# Reshaping a minibinder against an NlpC/P60 protein

Our target is an NlpC/P60 domain-containing protein from Streptosporangiales, possibly just one domain of it: MGSAAPAASEERVHQASSVAREAVQHAKKQVGKPYRYGAEGPRAFDCSGLVQYAYKKAGKSISRTTYTQFDQGRSVSRSNLRPGDLVFFYSGPSHVGMYIGNGRMIHAPSSGKTIQTAKMAGYYNRQLVGARRVA

Our starting design is a 66-residue minibinder: DEEARLEVEGKLARVEGDFERQAGPSAETLRRYLRTVAEYRRTVPASQRELVDALVAELRRLVRSQ

Predicted complex (target, then binder):
């Protein structure tokens, strides 16, 4: 006896905070701008500079570098990601992006590339080392 | 192919992440990275060498700014 009721509808799933949603919108506005090491915006960004800039525009200060960002906020499991969560890759970690929902992130990938979205599947999924919710 | 491209991008991102952890890396450290990336260039498929060349150009710029 006792099968549970089906899970609640999508409208009852946790939603990102208003600050996190605003940060996502600000990050999206940077699509197409170039990656540059050490850059913090508005013309160019490195990976941690992009997410810092986006949160700053949303009224939240976060630290400058990937490795210090990995110590901020609270840890989030992959299954509990919400838009605005920071997602971290490689040893160190050495790369960070912003989750934007539907299995996708926005990030500044590397020299020679532009700020862009990417699916967090395959290679990126294998390289994910953690996530942080800072808002 | 997509997987090969992402692997090259990931290795380049790891090199650039190492820049981040070193506050103001020395010219010697930057030259060491440049040698490493140039050697890696020889192993990537021709279609992916433009990505490696972009990082080489960035490293050379950083060395010159010392």
């Amino acid at each position: 006896m006792g099968s549970a009721a089906p899970a609640a509808s999508e409208e009852r799933v946790h939603q990102a905070s208003s600050v996190a949603r605003e940060a996502v919108q600000h990050a999206k506005k940077q699509v197409g701008k170039p990656y540059r090491y050490g850059a913090e915006g508005p013309r160019a960004f490195d990976c941690s500079g992009l997410v810092q800039y986006a949160y700053k525009k949303a009224g939240k200060s976060i630290s400058r570098t990937t490795y210090t960002q990995f110590d901020q906020g609270r840890s989030v499991s992959r299954s509990n990601l919400r838009p605005g969560d920071l997602v971290f890759f490689y040893s160190g970690p050495s790369h960070v992006g912003m989750y934007i929902g539907n299995g996708r992130m926005i990030h500044a990938p590397s020299s020679g590339k532009t700020i862009q979205t990417a699916k967090m599947a395959g290679y990126y999924n294998r390289q994910l080392v953690g996530a942080r919710r800072v808002a | 192919d997509e997987e090969a491209r992402l692997e090259v991008e990931g290795k380049l991102a790891r090199v650039e992440g190492d820049f981040e952890r070193q506050a103001g890396p020395s010219a010697e450290t930057l030259r060491r990275y440049l040698r490493t990336v140039a050697e890696y260039r020889r192993t990537v498929p021709a279609s992916q060498r433009e990505l490696v060349d972009a990082l080489v150009a960035e490293l050379r710029r950083l060395v010159r700014s010392q």

The target's site is rich in tyrosines: Tyr35, Tyr37 and Tyr90 lie in loops, and Tyr67, Tyr123 and Tyr124 in helices. It also offers several serines and the positive charges of Lys113 and Arg126. The binder meets this surface mainly with helix 1, supported by helix 3.

Every structure and binding outcome here comes from computation, and none is measured. Each mutant is made from the best binder so far, which we call the incumbent.

## Glu7Trp

We begin in helix 1, where Glu7 rests against target Tyr123, and put in tryptophan. Against the target, this mutant is predicted to perform worse than the incumbent. An aromatic ring beside a tyrosine can pack well, but this one may be too bulky. Without a reliable pose, that remains a guess.

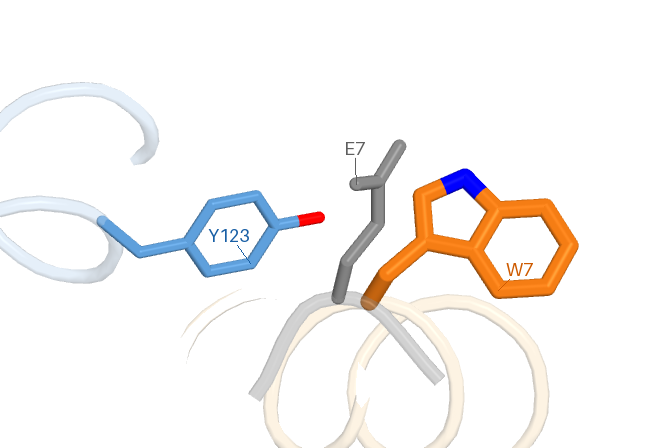
Glu7Trp beside target Tyr123, with the old side chain in gray, the new one in orange and the target's residues in blue. In every panel, a dashed line is a polar contact in that particular model; the discussion ignores those that don't recur across predictions.

## Arg5Glu

Arg5, in helix 1, sits near another positive charge, target Lys113, and glutamate reverses its sign. Computationally, the mutant binds comparably to the incumbent, so arginine stays. We might expect an attraction, but the pose is too uncertain to show one.

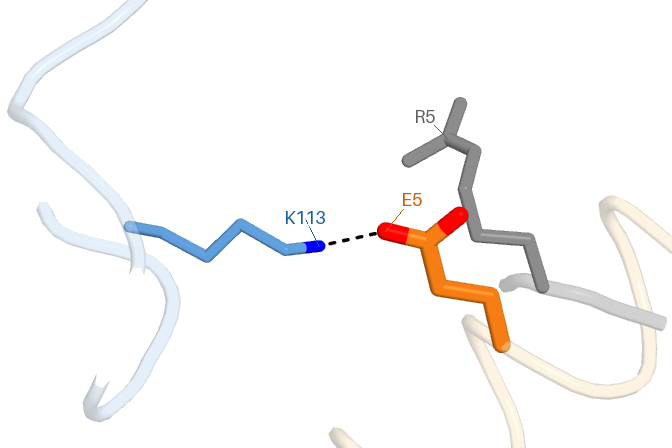
Arg5Glu with target Lys113.

## Arg14Ser and Glu20Lys

In helix 1, Arg14 lies against target Tyr90, while Glu20 hydrogen-bonds to target Ser48 and Thr66, near the target's negative Asp46. With serine and lysine in their places, predicted binding falls. No dependable pose emerges. Losing those contacts may cost more than relieving the repulsion gains, though we cannot separate the mutations.

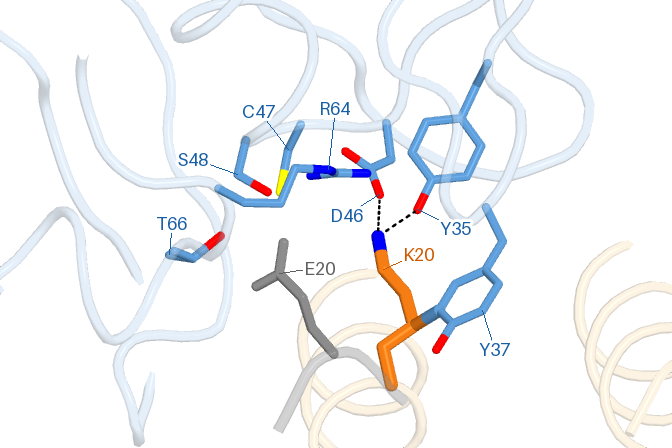
Glu20Lys among target residues including Asp46, Ser48 and Thr66.

## Gly10Val

Gly10, in helix 1, only grazes target Tyr90 and Tyr123. Set Gly10Val against the incumbent, and the predicted advantage goes to the incumbent. The new contacts are unresolved, but plausibly the absence of a side chain lets the helix approach those rings.

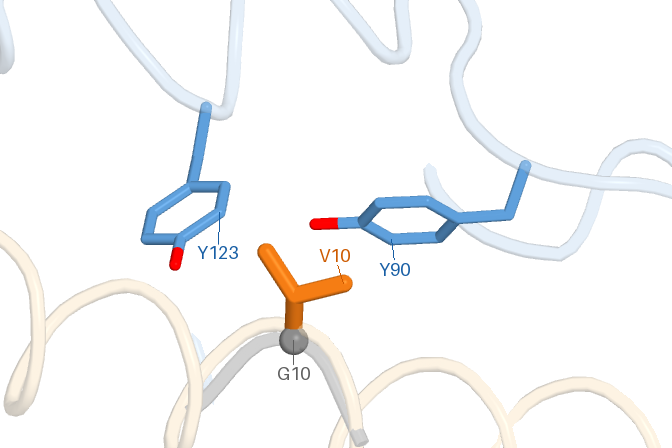
Gly10Val with target Tyr90 and Tyr123.

## Ala13Ser and Glu16Asp

Further along helix 1, Ala13 sits against target Tyr90, and Glu16 hydrogen-bonds to target Tyr35 and Ser111. The mutant with serine and aspartate is predicted to do worse than the incumbent. Its pose is uncertain. The added hydroxyl may suit the ring less well, or the shorter acid may miss a partner.

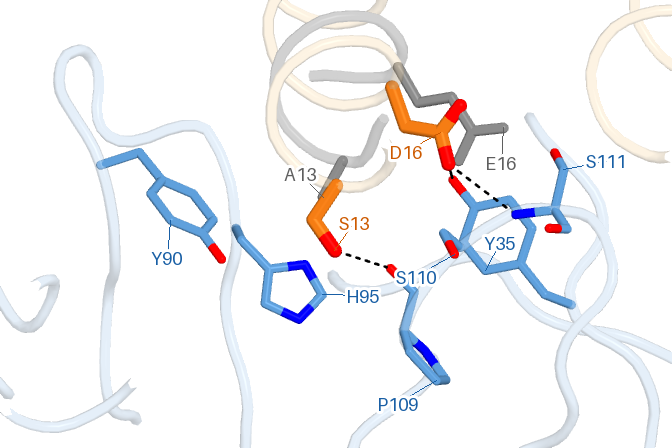
Ala13Ser and Glu16Asp with target residues including Tyr35, Tyr90 and Ser111.

## Arg14Leu

Now Arg14, which leans on target Tyr90, becomes leucine. Computed binding is comparable to the incumbent's, and the mutation is not kept. We have no trustworthy pose, but the tie suggests that a positive charge is dispensable here.

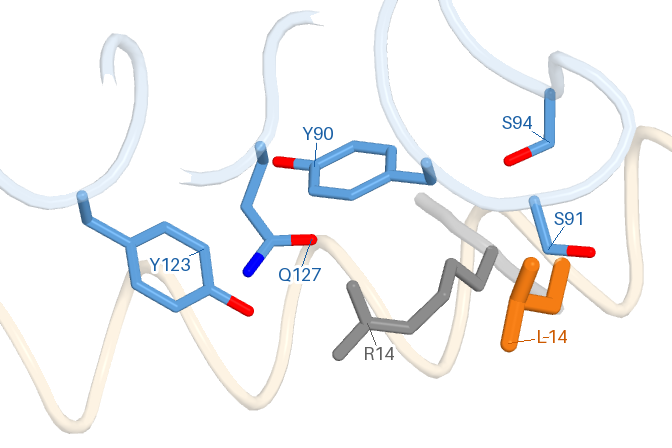
Arg14Leu with target residues including Tyr90, Ser91 and Gln127.

## Glu7Arg and Phe19Leu

Glu7 touches target Tyr123, and Phe19, far along the same helix, touches target Tyr37. With arginine and leucine in place, predicted binding rises, and this mutant becomes the incumbent.

Arg7 still meets target Tyr123, despite the like charge of target Arg126 nearby. Leu19 stays against target Tyr37 and adds a hydrogen bond to it from its own backbone, while binder Arg14 gains one to target Gln127. The smaller leucine may let the helix settle closer, but either mutation could be responsible.

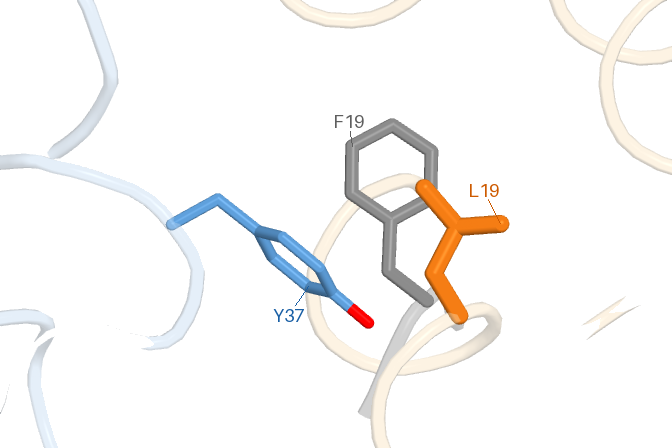
Phe19Leu beside target Tyr37.

## Glu16Asp and Leu55Glu

Glu16 hydrogen-bonds to target Tyr35 and Ser111, and Leu55, in helix 3, just brushes that serine. Between the incumbent and the mutant carrying Asp16 and Glu55, the predicted advantage lies with the incumbent.

Asp16 keeps the bond to target Tyr35 but no longer nestles against it or bonds to the serine. Glu55 bonds to that serine and to the backbone of target Tyr37, while binder Leu19 loses its backbone bond. The new polar contacts apparently fail to repay the losses.

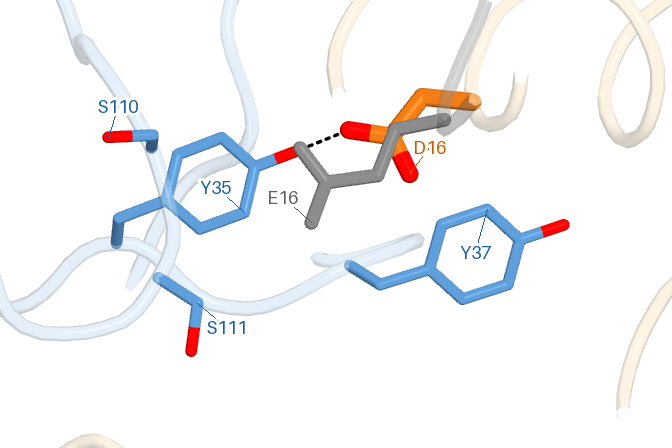
Glu16Asp with target Tyr35, Tyr37, Ser110 and Ser111.

## Gly10Leu and Leu62Ile

Gly10, skimming target Tyr90 and Tyr123, becomes leucine, and Leu62, which helix 3 holds against target Tyr37, becomes isoleucine. This mutant is predicted to perform far worse than the incumbent. It cannot be placed reliably. Crowding at position 10 would fit the valine result, though Ile62 may contribute.

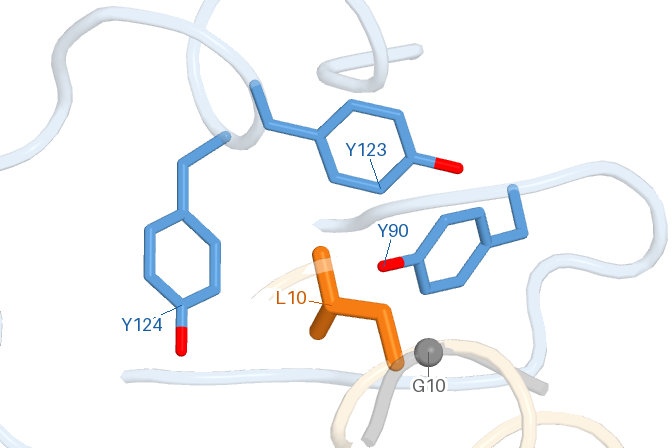
Gly10Leu with target Tyr90, Tyr123 and Tyr124.

## Glu3Arg and Leu19Ile

Glu3, early in helix 1, forms a salt bridge with target Arg126, and Leu19 rests on target Tyr37. Computationally, the binder carrying Arg3 and Ile19 binds less favorably than the incumbent. The pose is unclear, but the reversed charge probably repels its former partner, and isoleucine, which branches nearer the backbone, may fit less well.

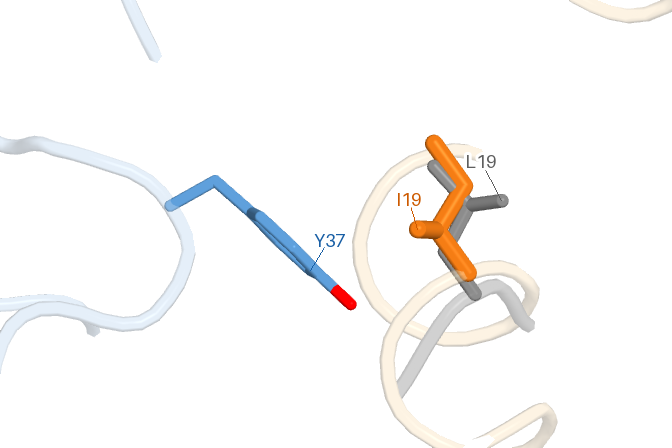
Leu19Ile beside target Tyr37.

## Leu6Ile and Glu16Asp

Leu6, in helix 1, lies against target Tyr123 and Tyr124, while Glu16 links target Tyr35 and Ser111. With isoleucine and aspartate in place, modelled binding falls. Ile6 keeps both tyrosines, whereas Asp16 again loses the serine bond and its packing against target Tyr35. Shorter reach is the likelier cause, although binder Arg14 also changes partners.

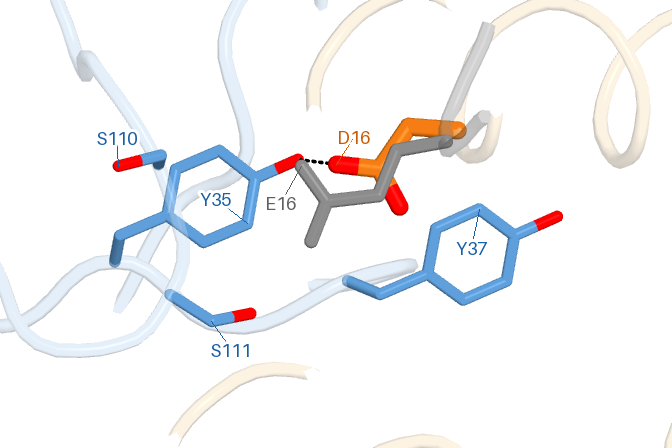
Glu16Asp among target Tyr35, Tyr37, Ser110 and Ser111.

## Arg5Glu

Arg5, still near target Lys113, becomes glutamate again, now in a binder carrying Arg7 and Leu19. The predicted advantage goes to the mutant, our new incumbent.

Glu5 forms a salt bridge with target Lys113, and binder Glu9 gains contact with target Pro109 and a hydrogen bond to target Tyr124. This mutation tied earlier, so its value seems to depend on background. Perhaps the intervening changes seat the helix where the charges can pair.

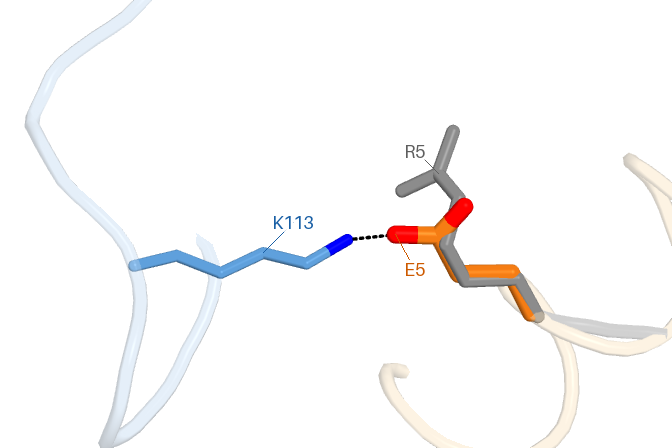
Arg5Glu beside target Lys113.

## Glu3Arg and Ala13Thr

Glu3 pairs with target Arg126 and touches target Tyr123, while Ala13 meets target Tyr90. The mutant with arginine and threonine is predicted to fare far worse than the incumbent. Arg3 now faces a like charge, and Thr13 makes only glancing contact with target Tyr90 and its surroundings. Repulsion and poorer packing probably both contribute.

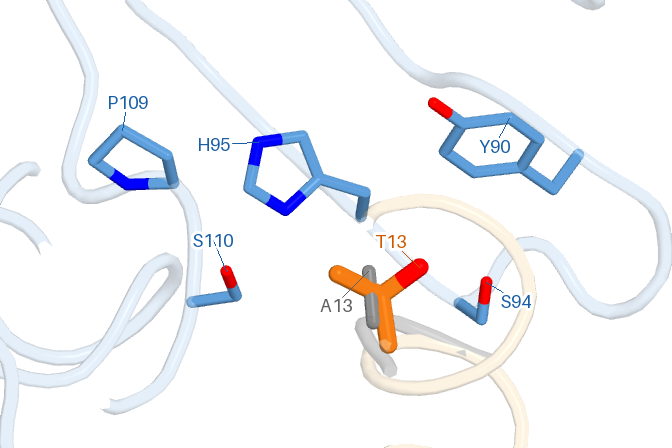
Ala13Thr with target Tyr90, Ser94, His95, Pro109 and Ser110.

## Ala13Tyr and Glu20Ser

Ala13, against target Tyr90, grows to tyrosine, and Glu20, bonded to target Ser48 and Thr66, shrinks to serine. Computed binding is far less favorable than the incumbent's. With no credible pose, we can only infer that the ring lacks room, or that serine cannot reach glutamate's partners.

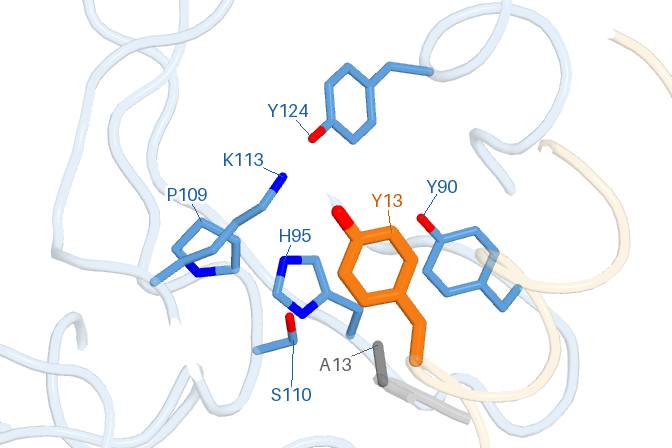
Ala13Tyr laid onto the earlier design's pose, with target residues including Tyr90, His95 and Pro109.

## Glu16Asp and Gly17Pro

Glu16 engages target Tyr35, Tyr37 and Ser111, and its neighbor Gly17 lightly touches target Ser94. With aspartate and proline in place, predicted binding falls steeply. The structure is uncertain, but proline lacks the backbone NH that a helix relies on, so it may distort helix 1 just beside the shortened acid.

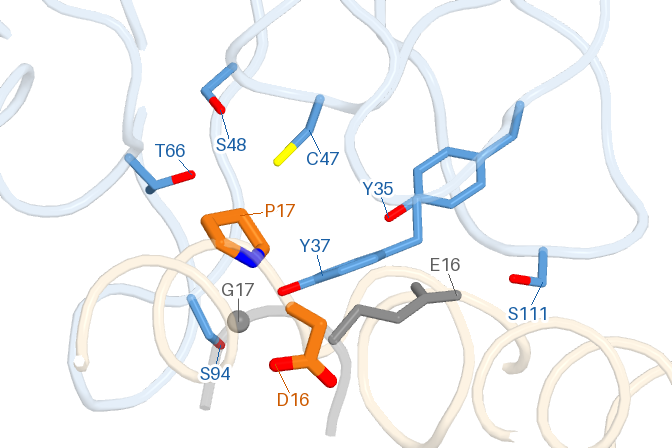
Glu16Asp and Gly17Pro laid onto the earlier design's pose, with target residues including Tyr35, Tyr37, Ser94 and Ser111.

## Leu19Arg and Arg21Ala

Leu19 sits on target Tyr37. Arg21, late in helix 1, lies along target Tyr67 and bonds to the backbone of target Pro93. Against the mutant with Arg19 and Ala21, the incumbent holds a large predicted advantage. We lack a firm pose, but alanine is presumably too short for Arg21's contacts, and a charge may be unwelcome at position 19.

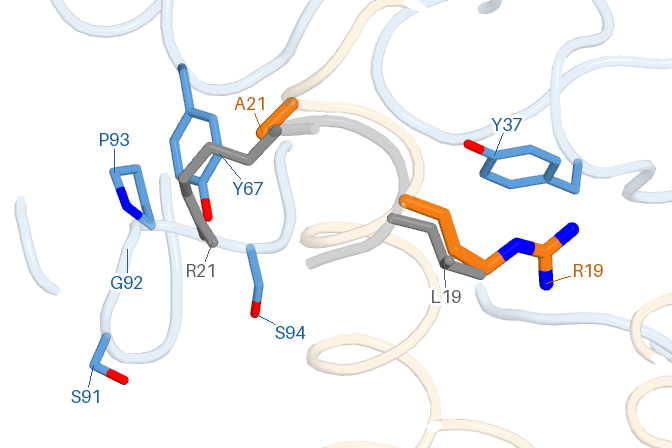
Leu19Arg and Arg21Ala with target residues including Tyr37, Tyr67 and Pro93.

## Leu55Tyr

Leu55, in helix 3, hardly reaches target Ser111, and here it becomes tyrosine. The mutant is predicted to perform far worse than the incumbent. Tyr55 makes the same faint contact, yet binder Glu16 loses its hydrogen bonding to target Ser111, and binder Leu19 its backbone bond to target Tyr37. The larger ring may be disturbing how helix 1 sits.

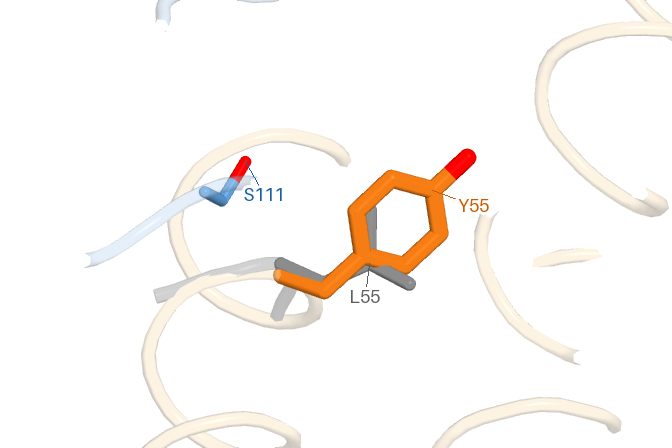
Leu55Tyr beside target Ser111.

## Leu51Pro

Leu51, also in helix 3, presses against target Gly112 and Lys113. Computationally, the binder carrying proline here binds more favorably than the incumbent, and replaces it.

Pro51 only skims that loop, and binder Glu5 loses its salt bridge. Meanwhile, binder Glu16 gains contact with target Ser110, and binder Arg21 with target Gly92. These contacts do not clearly explain the gain, though the binder may have shifted to a better seat.

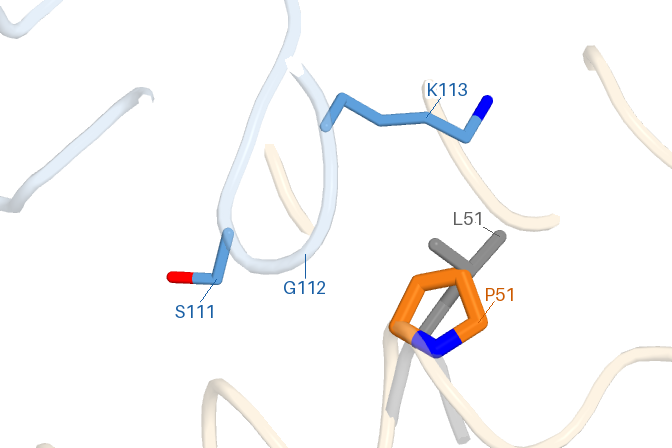
Leu51Pro with target Ser111, Gly112 and Lys113.

## Gly17Asn and Pro25Lys

Gly17 brushes target Ser94, while Pro25, in a binder loop, has no consistent target partner. With asparagine and lysine in place, predicted binding rises, and both are kept.

Asn17 settles against target Ser94, and Lys25 grazes target Tyr37. The salt bridge to target Lys113 passes from binder Glu9 to Glu5, and Glu9 gains a hydrogen bond to target Tyr90. Binder Arg14 lets go of target Tyr90 and Gln127. Asparagine may fill a gap, or the loop may relax without proline, and we cannot tell which matters.

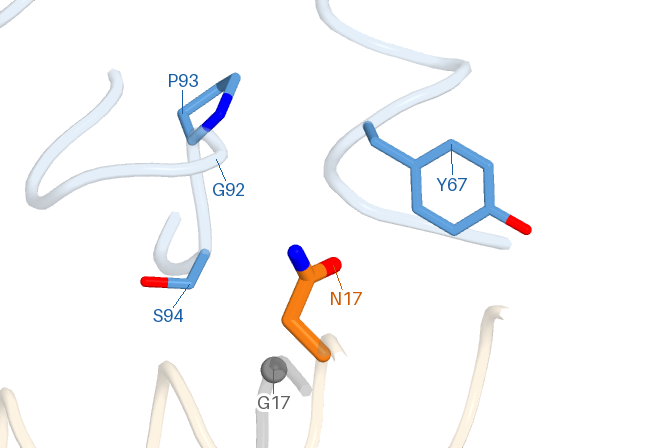
Gly17Asn with target Tyr67, Gly92, Pro93 and Ser94.

## What this target wants from a binder

That last mutant is the best overall, and its predicted binding is far better than the starting design's, with a confidently modelled interface. It carries Arg5Glu, Glu7Arg, Gly17Asn, Phe19Leu, Pro25Lys and Leu51Pro.

Here is its sequence: DEEAELRVEGKLARVENDLERQAGKSAETLRRYLRTVAEYRRTVPASQREPVDALVAELRRLVRSQ

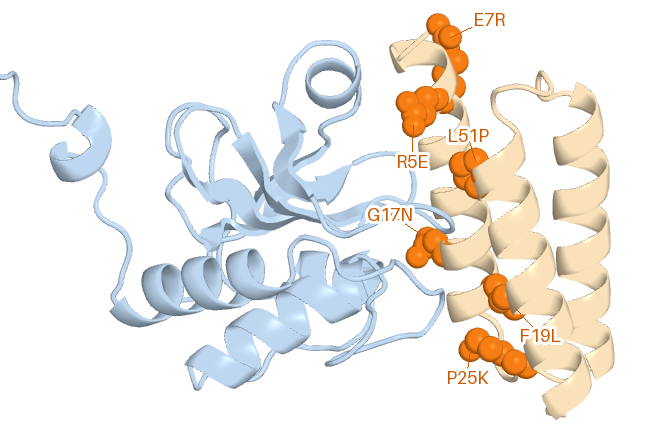
The whole final complex, with the target in pale blue, the binder in pale orange and the side chains that differ from the start as orange spheres.

The predictions favor an interface carried by helix 1. At its beginning, they favor acids: Glu3 facing target Arg126 and, in a suitable background, Glu5 facing target Lys113. Leu6 and Arg7 supply packing against target Tyr123, and Glu9 hydrogen-bonds to target Tyr90 and Tyr124. In the middle, they favor the very small Gly10 and Ala13, followed by Glu16 with its full reach toward target Tyr35.

Further on, the favored design sets Asn17 against target Ser94 and the long Arg21 against target Tyr67. It surrounds target Tyr37 with Leu19, the hydrogen-bonding Glu20 and, from helix 3, Leu62. Proline is preferred to leucine at binder position 51, despite its lighter contact.

Single mutations argue against tryptophan at binder position 7, valine at 10 and especially tyrosine at 55. On the less direct evidence of paired mutations, the predictions also disfavor reversing the charge at 3, enlarging Ala13, shortening Glu16, placing proline at 17, putting isoleucine or arginine at 19, and giving up Glu20 or Arg21.